# Substitutions in an antibody Fv against an HTH Mu-type domain-containing protein

The target was an HTH Mu-type domain-containing protein from Pseudomonadota: MPAPVREALAQRELTAAYESRPDYQRNDYLGWIAAAKLEVTRAKRLAQMLDELARGDVYMNMIWRRRVPVR

The starting Fv, with its heavy chain (HC) and light chain (LC) each numbered sequentially, was: VH: QVQLQESGPGLVKPSQTLSLTCSFSGFSSFDELLGVGWIRQPSGKGLEWLAHIYEDDDKKYNPSLKSRLTISKDTSKNQVSLKITSVTAADTAVYFCAHYIPPRGPFGYWGQGTLVTVSS VL: DIQMTQSTSSLSASVGDRVTITCRASQSISNYLNWYQQKPGKAVKLLIYYASYLLSGVPSRFSGSGSGTDYTLTISSLQQEDFATYFCQQGYSLPLTFGQGTKLEIK

Folding the sequences together gives this model.
């Protein structure tokens, strides 16, 4: 995890919220932020991840709720 | 509610350029939408991804058609456009636009599709 | 390019049946596998993303499973409205690719 992302999570007290997400969401958030070509885009994507983690029920502007796996 | 709707010419002659427009609503801006893609389906066939565009204007194209495709957005009109140059009968298909959830999909909300026929 | 294969192009079943549709990737796709439903004259609907996550509003009789190269969509008790064509799609790498579809016909 890049240090700016780790620091932003800590500053917002969202580290536990991030770690509670499924592996694909954690990996894809980081990949999406890192893929930004411009710093302003990277900062916007980081801010969006933090806001979605704070809200808790959103992933990439899609309503998301943790589901119990069906056997 | 997010809604997408395709519009296109219906009929295009071979060698011409096919132009398609996707209009969307349910977001205040393209920055909230994050991504829109185009998928096509020839009659009775499978689905083929053509291109998608992100909110920062980053663009991805299917390499099998890359030289003929242009995707663009107009944020003032809440529209995404696709152009396909030098069309042939093989480009006859239903064309869908869909909300693309970055970075690895899925395609969330889809339009109803618009049929384009390439015929002389 | 990653090829997605749905070995069954057409499947007939009765209401109440358990139906399984399979999808195979030409290489590992790390569960970046989505399932879609297409009915004639309707918009395509996302059912399942990341192999096993059910989209909100999709009936609980739909489920997804699998890993690596082999994935399945299961309908636990087939209903009349489930008559459709089902496509898998990989999101692991570009170009994004779909299976050829499995048409489910209800007797």
């Amino acid at each position: 995890m890049p240090a700016p992302v780790r620091e932003a999570l800590a500053q917002r007290e969202l580290t536990a919220a991030y770690e509670s997400r499924p592996d694909y969401q954690r990996n894809d958030y980081l990949g999406w932020i890192a893929a930004a070509k411009l710093e302003v885009t990277r900062a916007k994507r980081l801010a969006q991840m933090l806001d979605e983690l704070a809200r808790g029920d959103v992933y990439m502007n899609m309503i998301w709720r943790r589901r119990v796996p069906v056997r | 509610q997010v809604q997408l709707q395709e519009s296109g010419p219906g009929l295009v002659k071979p060698s011409q350029t096919l132009s398609l427009t996707c209009s969307f609503s349910g977001f205040s801006s393209f920055d909230e939408l994050l991504g829109v893609g185009w998928i096509r389906q020839p009659s009775g066939k499978g689905l083929e991804w053509l291109a998608h565009i992100y909110e920062d204007d980053d663009k991805k194209y299917n390499p099998s058609l890359k030289s003929r495709l242009t995707i663009s957005k107009d944020t003032s009109k809440n529209q995404v456009s696709l152009k396909i140059t030098s069309v042939t009968a093989a480009d006859t298909a239903v064309y869908f636009c869909a909300h693309y959830i970055p970075p690895r999909g899925p395609f969330g909300y889809w339009g109803q599709g618009t049929l384009v026929t390439v015929s002389s | 390019d990653i090829q997605m294969t749905q070995s069954t192009s057409s499947l007939s079943a009765s209401v109440g049946d358990r139906v399984t549709i399979t999808c195979r990737a030409s290489q590992s796709i790390s569960n970046y596998l989505n399932w879609y439903q297409q009915k004639p004259g309707k918009a395509v609907k996302l059912l399942i993303y990341y192999a096993s996550y059910l989209l909100s509003g999709v009936p609980s009789r739909f489920s997804g499973s699998g890993s690596g190269t082999d994935y399945t969509l299961t309908i636990s008790s087939l209903q009349q409205e489930d008559f459709a064509t089902y496509f898998c799609q990989q999101g692991y790498s570009l170009p994004l690719t779909f299976g050829q579809g499995t048409k489910l016909e209800i007797k």

All structures and binding outcomes came from computed predictions, not measurements.

## HC Asp31 to Gln

With HC Asp31 changed to Gln, the complex was predicted to be about as stable as before. This CDR-H1 aspartate had only grazed target Lys44, whereas the longer glutamine packed against it. HC Glu55 meanwhile lost its salt bridge to the same lysine, so gain and loss may have cancelled. The starting design was kept.

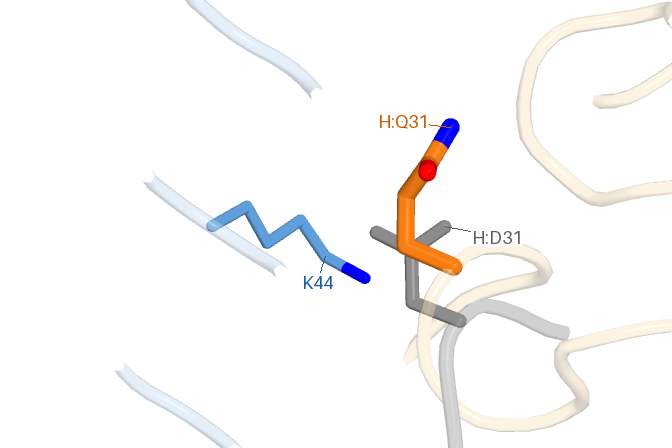
HC Asp31 to Gln is shown beside target Lys44, with the old side chain in gray, the new in orange and the target residue in blue. Dashes in these pictures mark polar contacts in a single prediction; the text counts only contacts that most of the models share.

## HC Glu55 to Tyr and HC Arg104 to Asn

HC Glu55 to Tyr and HC Arg104 to Asn, placed together in the starting design, appeared unfavorable to predicted binding. In CDR-H2, Glu55 had formed salt bridges with target Lys44 and Arg45, while Arg104 in CDR-H3 had no consistent partner. Removing an acid from beside two basic residues was a plausible cause, but the candidate could not be placed reliably on the target, and neither substitution was isolated. Both were discarded.

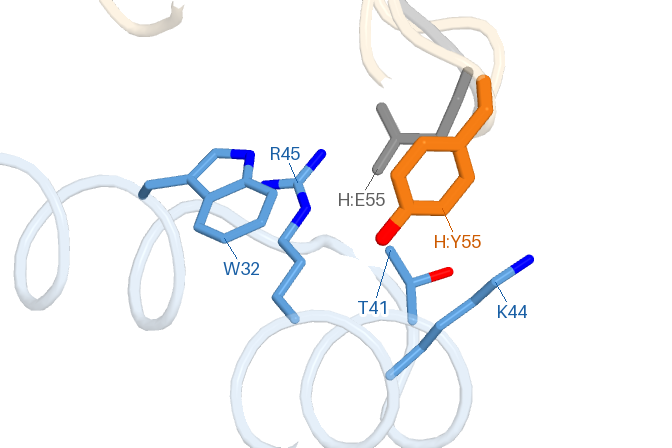
HC Glu55 to Tyr is shown with target Trp32, Thr41, Lys44 and Arg45.

## LC Tyr50 to Leu and LC Tyr53 to Met

With LC Tyr50 to Leu and LC Tyr53 to Met, predicted affinity fell. Both CDR-L2 tyrosines had rested against target Tyr24, and LC Tyr53 also against target Pro22. The replacements were hydrophobic but lacked flat rings, which may have suited this surface better. Their own contacts remained uncertain, and the pair was dropped.

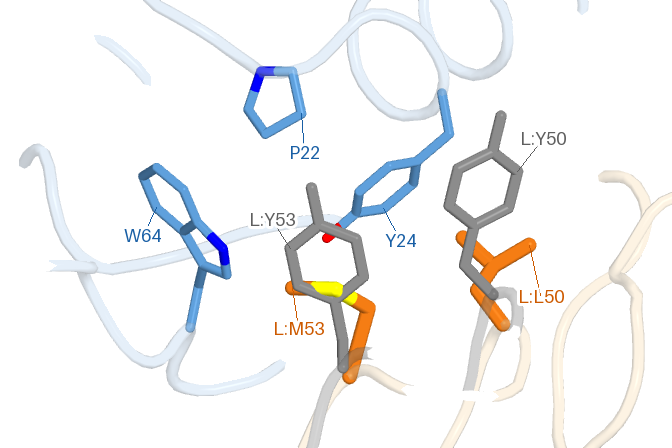
LC Tyr50 to Leu and LC Tyr53 to Met are shown with target Pro22, Tyr24 and Trp64.

## HC Ile101 to Ala and HC Pro102 to Met

There was reason to expect much weaker binding from HC Ile101 to Ala combined with HC Pro102 to Met. These CDR-H3 residues had covered a hydrophobic patch, the isoleucine touching target Met60 and Met62, and the proline target Trp32 and Met60. Alanine offers little surface for packing, and methionine lacks proline's backbone constraint, so both burial and loop shape may have suffered. No dependable structure emerged to confirm this, and the candidate was rejected.

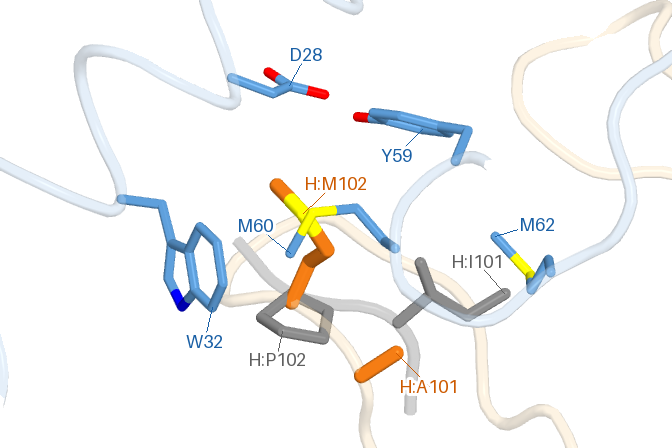
HC Ile101 to Ala and HC Pro102 to Met are shown with target Asp28, Trp32, Tyr59, Met60 and Met62.

## LC Tyr32 to Asn

The binder was altered by LC Tyr32 to Asn, and its modelled grip loosened. The CDR-L1 tyrosine had both packed against target Asp28 and hydrogen-bonded to it. Asparagine can also donate a hydrogen bond but was probably too short to do the same work, although its position was not established. Tyrosine was retained.

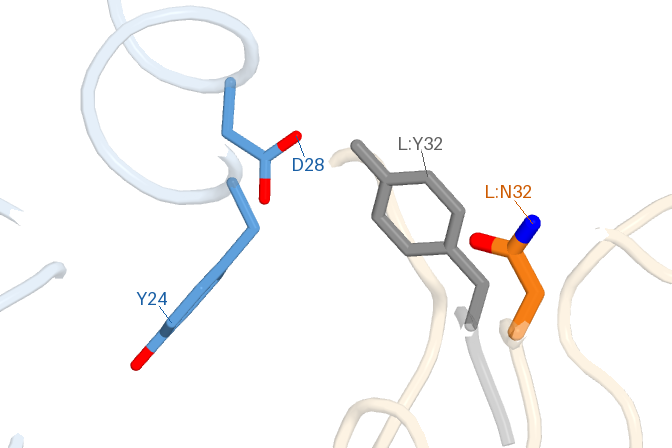
LC Tyr32 to Asn is shown with target Tyr24 and Asp28.

## HC Leu34 to Thr and HC Ile101 to Met

Against the starting design, the candidate bearing HC Leu34 to Thr and HC Ile101 to Met ranked lower for predicted binding. Leu34 in CDR-H1 had contacted target Trp32, Gln48 and Met60, sharing the last with HC Ile101. A smaller, polar threonine and a more flexible methionine may have fitted this largely nonpolar patch less well. The bound arrangement was uncertain, and neither substitution was kept.

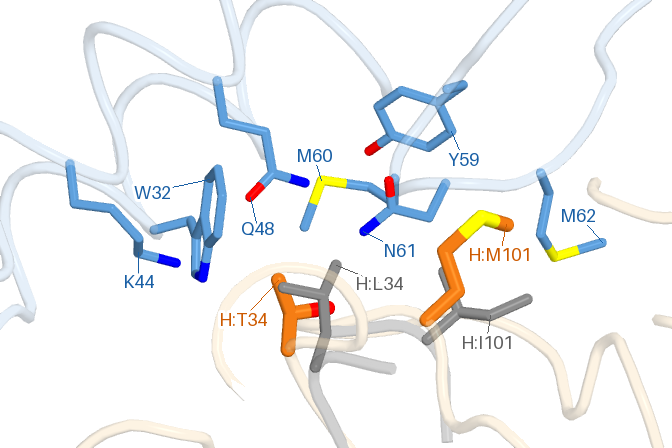
HC Leu34 to Thr and HC Ile101 to Met are shown with target residues including Trp32, Gln48, Met60 and Met62.

## HC Asp58 to Glu and HC Pro102 to Gly

Once the binder acquired HC Asp58 to Glu and HC Pro102 to Gly, the complex was predicted to be less stable. Asp58 in CDR-H2 had formed a salt bridge with target Lys37, and glutamate preserved the charge on a longer side chain. Glycine removed the ring that had lain against target Trp32 and Met60. Altered reach or a more mobile CDR-H3 could have been responsible, but the modelling gave no trustworthy placement. The starting design remained the best design so far.

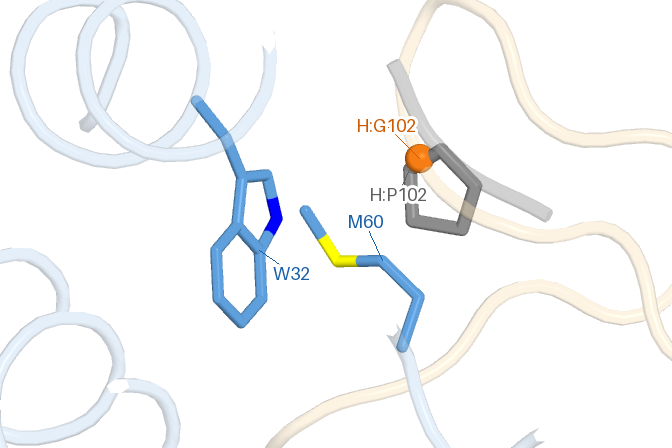
HC Pro102 to Gly is shown with target Trp32 and Met60.

## HC Asp31 to Asn

HC Asp31 to Asn seemed inconsequential for predicted binding. Aspartate had brushed target Lys44, and asparagine made similarly marginal contact with target Lys44 and Gln48. Together with the glutamine result, this suggested that a charge here contributed little. The substitution was not adopted.

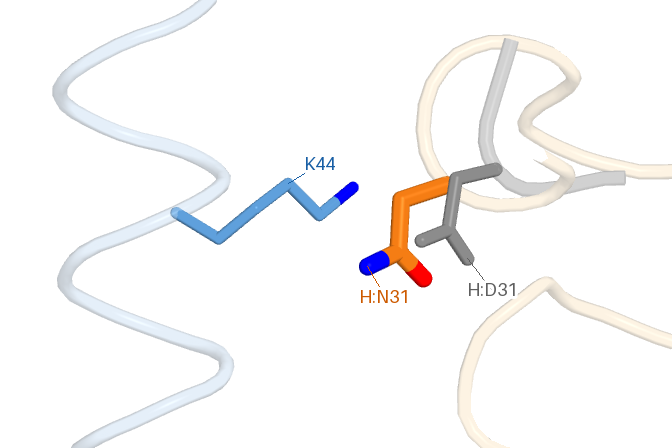
HC Asp31 to Asn is shown beside target Lys44.

## HC Gly108 to Glu and LC Leu55 to Ala

With HC Gly108 to Glu and LC Leu55 to Ala, computed affinity rose. The CDR-H3 glycine had made no steady contact, whereas glutamate packed against target Met62. The CDR-L2 leucine had skimmed that methionine, and alanine made no lasting contact.

Elsewhere, HC Pro106 gained packing against target Met62, LC Tyr53 exchanged target Pro22 for Trp64, and LC Tyr49 left target Tyr24. The salt bridge to target Lys44 passed from HC Glu55 to HC Asp31. Closer enclosure of the methionine may have explained the gain, though neither substitution could be credited alone. Both were carried forward.

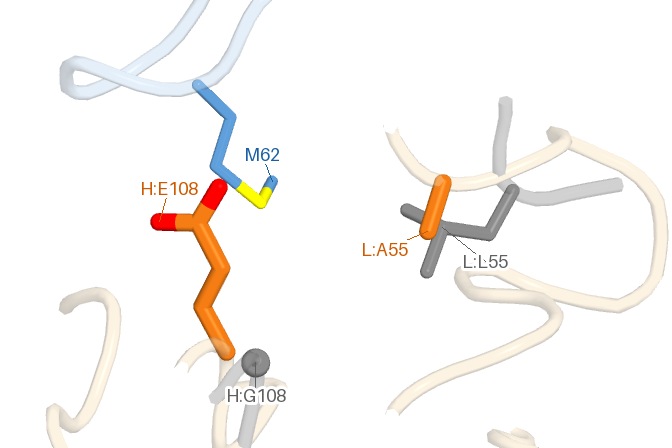
HC Gly108 to Glu and LC Leu55 to Ala are shown with target Met62.

## HC Tyr54 to Asp

HC Tyr54 to Asp was predicted to make binding much stronger than in the best design so far. The CDR-H2 tyrosine had lacked a stable partner, but aspartate formed a salt bridge with target Arg45. HC Asp56 gave up its own bridge to that arginine and hydrogen-bonded to the backbone of target Lys37, while HC Glu55 packed against target Lys44 and recovered the salt bridge from HC Asp31. The added acid apparently let the loop match this basic surface more completely, and it was kept.

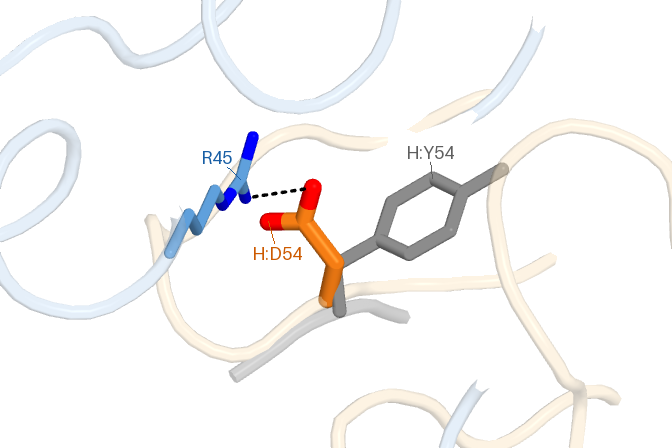
HC Tyr54 to Asp is shown beside target Arg45.

## HC Arg104 to Ser and LC Tyr32 to Pro

Introducing HC Arg104 to Ser and LC Tyr32 to Pro greatly loosened the predicted hold on the target. In the best design so far, HC Arg104 formed a salt bridge with target Asp28, while LC Tyr32 hydrogen-bonded to that aspartate and packed against it and target Tyr24. Serine offered only a hydrogen bond to the aspartate, and proline made no steady contact. A new hydrogen bond from LC Tyr50 to target Asp28 seemingly could not make up for the lost charge pairing and ring. The pair was rejected.

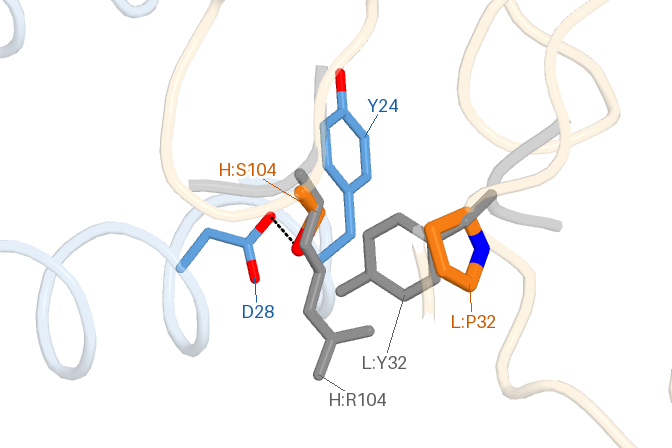
HC Arg104 to Ser and LC Tyr32 to Pro are shown with target Tyr24 and Asp28.

## HC Glu55 to Tyr and LC Tyr49 to Arg

Compared with the best design so far, the candidate with HC Glu55 to Tyr and LC Tyr49 to Arg ranked far lower for predicted binding. The new HC tyrosine still touched target Lys44, but the salt bridges to target Lys44 and Arg45 were gone. At the LC framework position, arginine lay against target Tyr24, whereas tyrosine had met target Met62.

HC Leu34 also lost target Trp32, and HC Asp56 traded its contacts with target Lys37 for a salt bridge to target Arg45. New packing of HC His99 and HC Tyr109 against target Met62 apparently did not offset these disturbances. Neither substitution was retained.

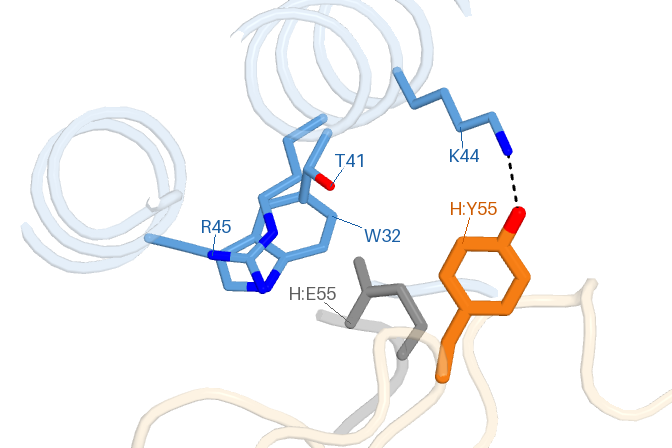
HC Glu55 to Tyr is shown among target Trp32, Thr41, Lys44 and Arg45.

## LC Tyr50 to Phe

When the binder acquired LC Tyr50 to Phe, the complex was predicted to be more stable. Both rings packed against target Tyr24, so the contacts did not explain the gain. One possibility was that phenylalanine preserved the aromatic packing without the cost of partly burying a hydroxyl group. This candidate became the best design so far.

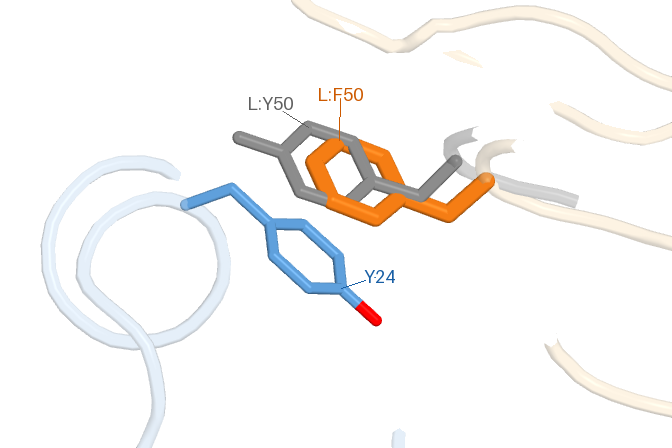
LC Tyr50 to Phe is shown beside target Tyr24.

## HC Pro102 to Glu

Placed in the best design so far, HC Pro102 to Glu appeared unfavorable to modelled binding. Glutamate kept proline's contact with target Trp32 but not with target Met60. HC Glu32 also lost its backbone hydrogen bond to target Asn61, HC Leu34 its packing against target Trp32, and HC Asp56 its packing against target Ala36. Consistent with the earlier methionine and glycine candidates, this suggested that a compact, rigid ring helped seat the binder. Proline stayed.

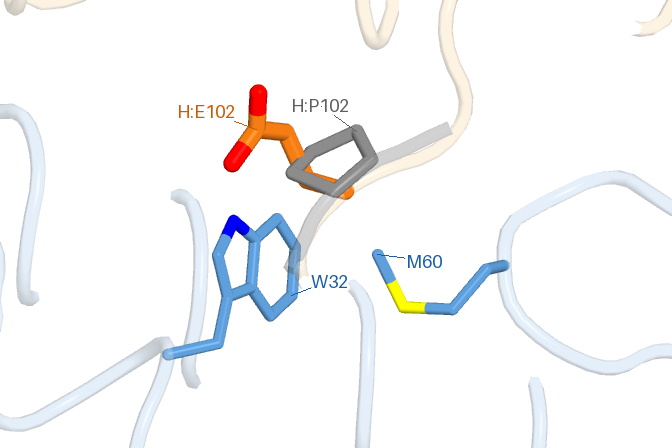
HC Pro102 to Glu is shown with target Trp32 and Met60.

## LC Phe50 to Val

With LC Phe50 to Val, predicted affinity declined. Valine still touched target Tyr24, but neighbouring LC Tyr49 lost a hydrogen bond to the backbone of target Ile63. A small branched side chain probably replaced the broad aromatic face poorly, a reading that also fitted the earlier leucine candidate. Phenylalanine was kept.

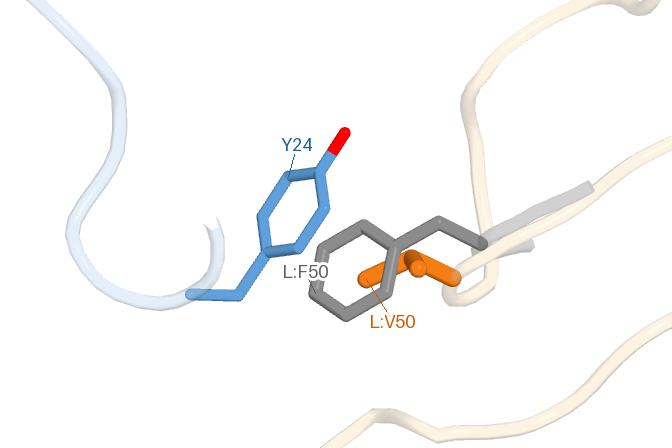
LC Phe50 to Val is shown beside target Tyr24.

## HC Glu55 to Gln

There were grounds to expect weaker binding from HC Glu55 to Gln. Glutamate had packed against target Thr41 and Lys44 and formed salt bridges with target Lys44 and Arg45. Glutamine packed against target Thr41 and Arg45, with a hydrogen bond to the arginine in place of the bridges, and HC Pro102 lost contact with target Met60. Because the two side chains are nearly equal in size, the result pointed to the value of the charge, in agreement with both tyrosine candidates. Glutamate was retained.

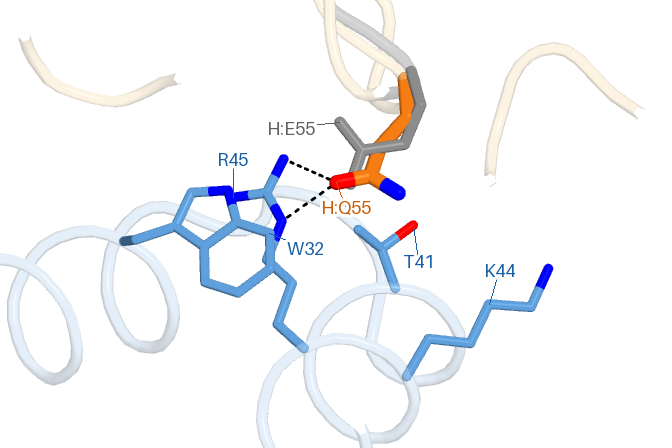
HC Glu55 to Gln is shown with target Trp32, Thr41, Lys44 and Arg45.

## The final design and the target's preferences

The best design overall combined HC Tyr54 to Asp, HC Gly108 to Glu, LC Tyr50 to Phe and LC Leu55 to Ala. Its interface was modelled with confidence, and its predicted binding was far better than that of the starting design.

Its sequence was: VH: QVQLQESGPGLVKPSQTLSLTCSFSGFSSFDELLGVGWIRQPSGKGLEWLAHIDEDDDKKYNPSLKSRLTISKDTSKNQVSLKITSVTAADTAVYFCAHYIPPRGPFEYWGQGTLVTVSS VL: DIQMTQSTSSLSASVGDRVTITCRASQSISNYLNWYQQKPGKAVKLLIYFASYLASGVPSRFSGSGSGTDYTLTISSLQQEDFATYFCQQGYSLPLTFGQGTKLEIK

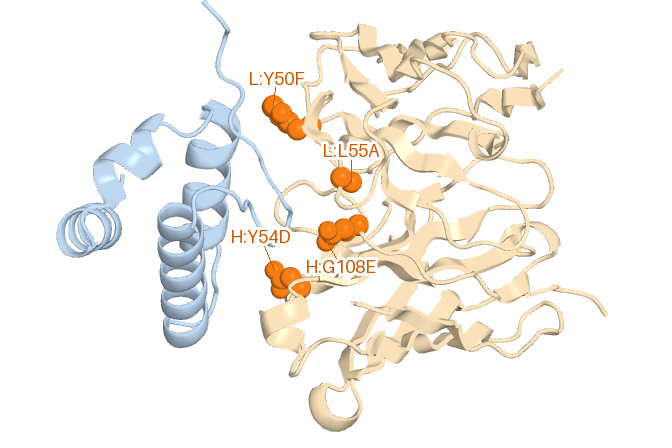
The final complex is shown with the target in pale blue, the binder in pale orange and the substituted side chains as orange spheres.

The predictions favored an acidic CDR-H2 facing the target's basic residues: HC Asp54 paired with target Arg45, HC Glu55 with target Lys44 and Arg45, and HC Asp58 with target Lys37, while HC Asp56 hydrogen-bonded to target Thr41 and the Lys37 backbone. Over target Trp32, Met60 and Met62, they favored nonpolar packing from HC Leu34, Ile101 and Pro102. HC Glu108 joined this patch, though its benefit was seen only together with LC Ala55.

Around target Tyr24 and Asp28, the predictions favored aromatic rings and complementary polar groups. Phenylalanine was the best residue tried at LC position 50, LC Tyr53 and Tyr49 extended the aromatic packing to target Trp64 and Met62, and LC Tyr32 and HC Arg104 engaged the target aspartate.

HC position 31 tolerated either neutral amide. By contrast, the predictions argued against neutralizing HC Glu55, replacing HC Pro102, or removing the rings at LC positions 32 and 50. They also disfavored the replacements tried at HC Leu34, Ile101 and Arg104 and at LC Tyr49 and Tyr53, although that evidence came only from paired substitutions.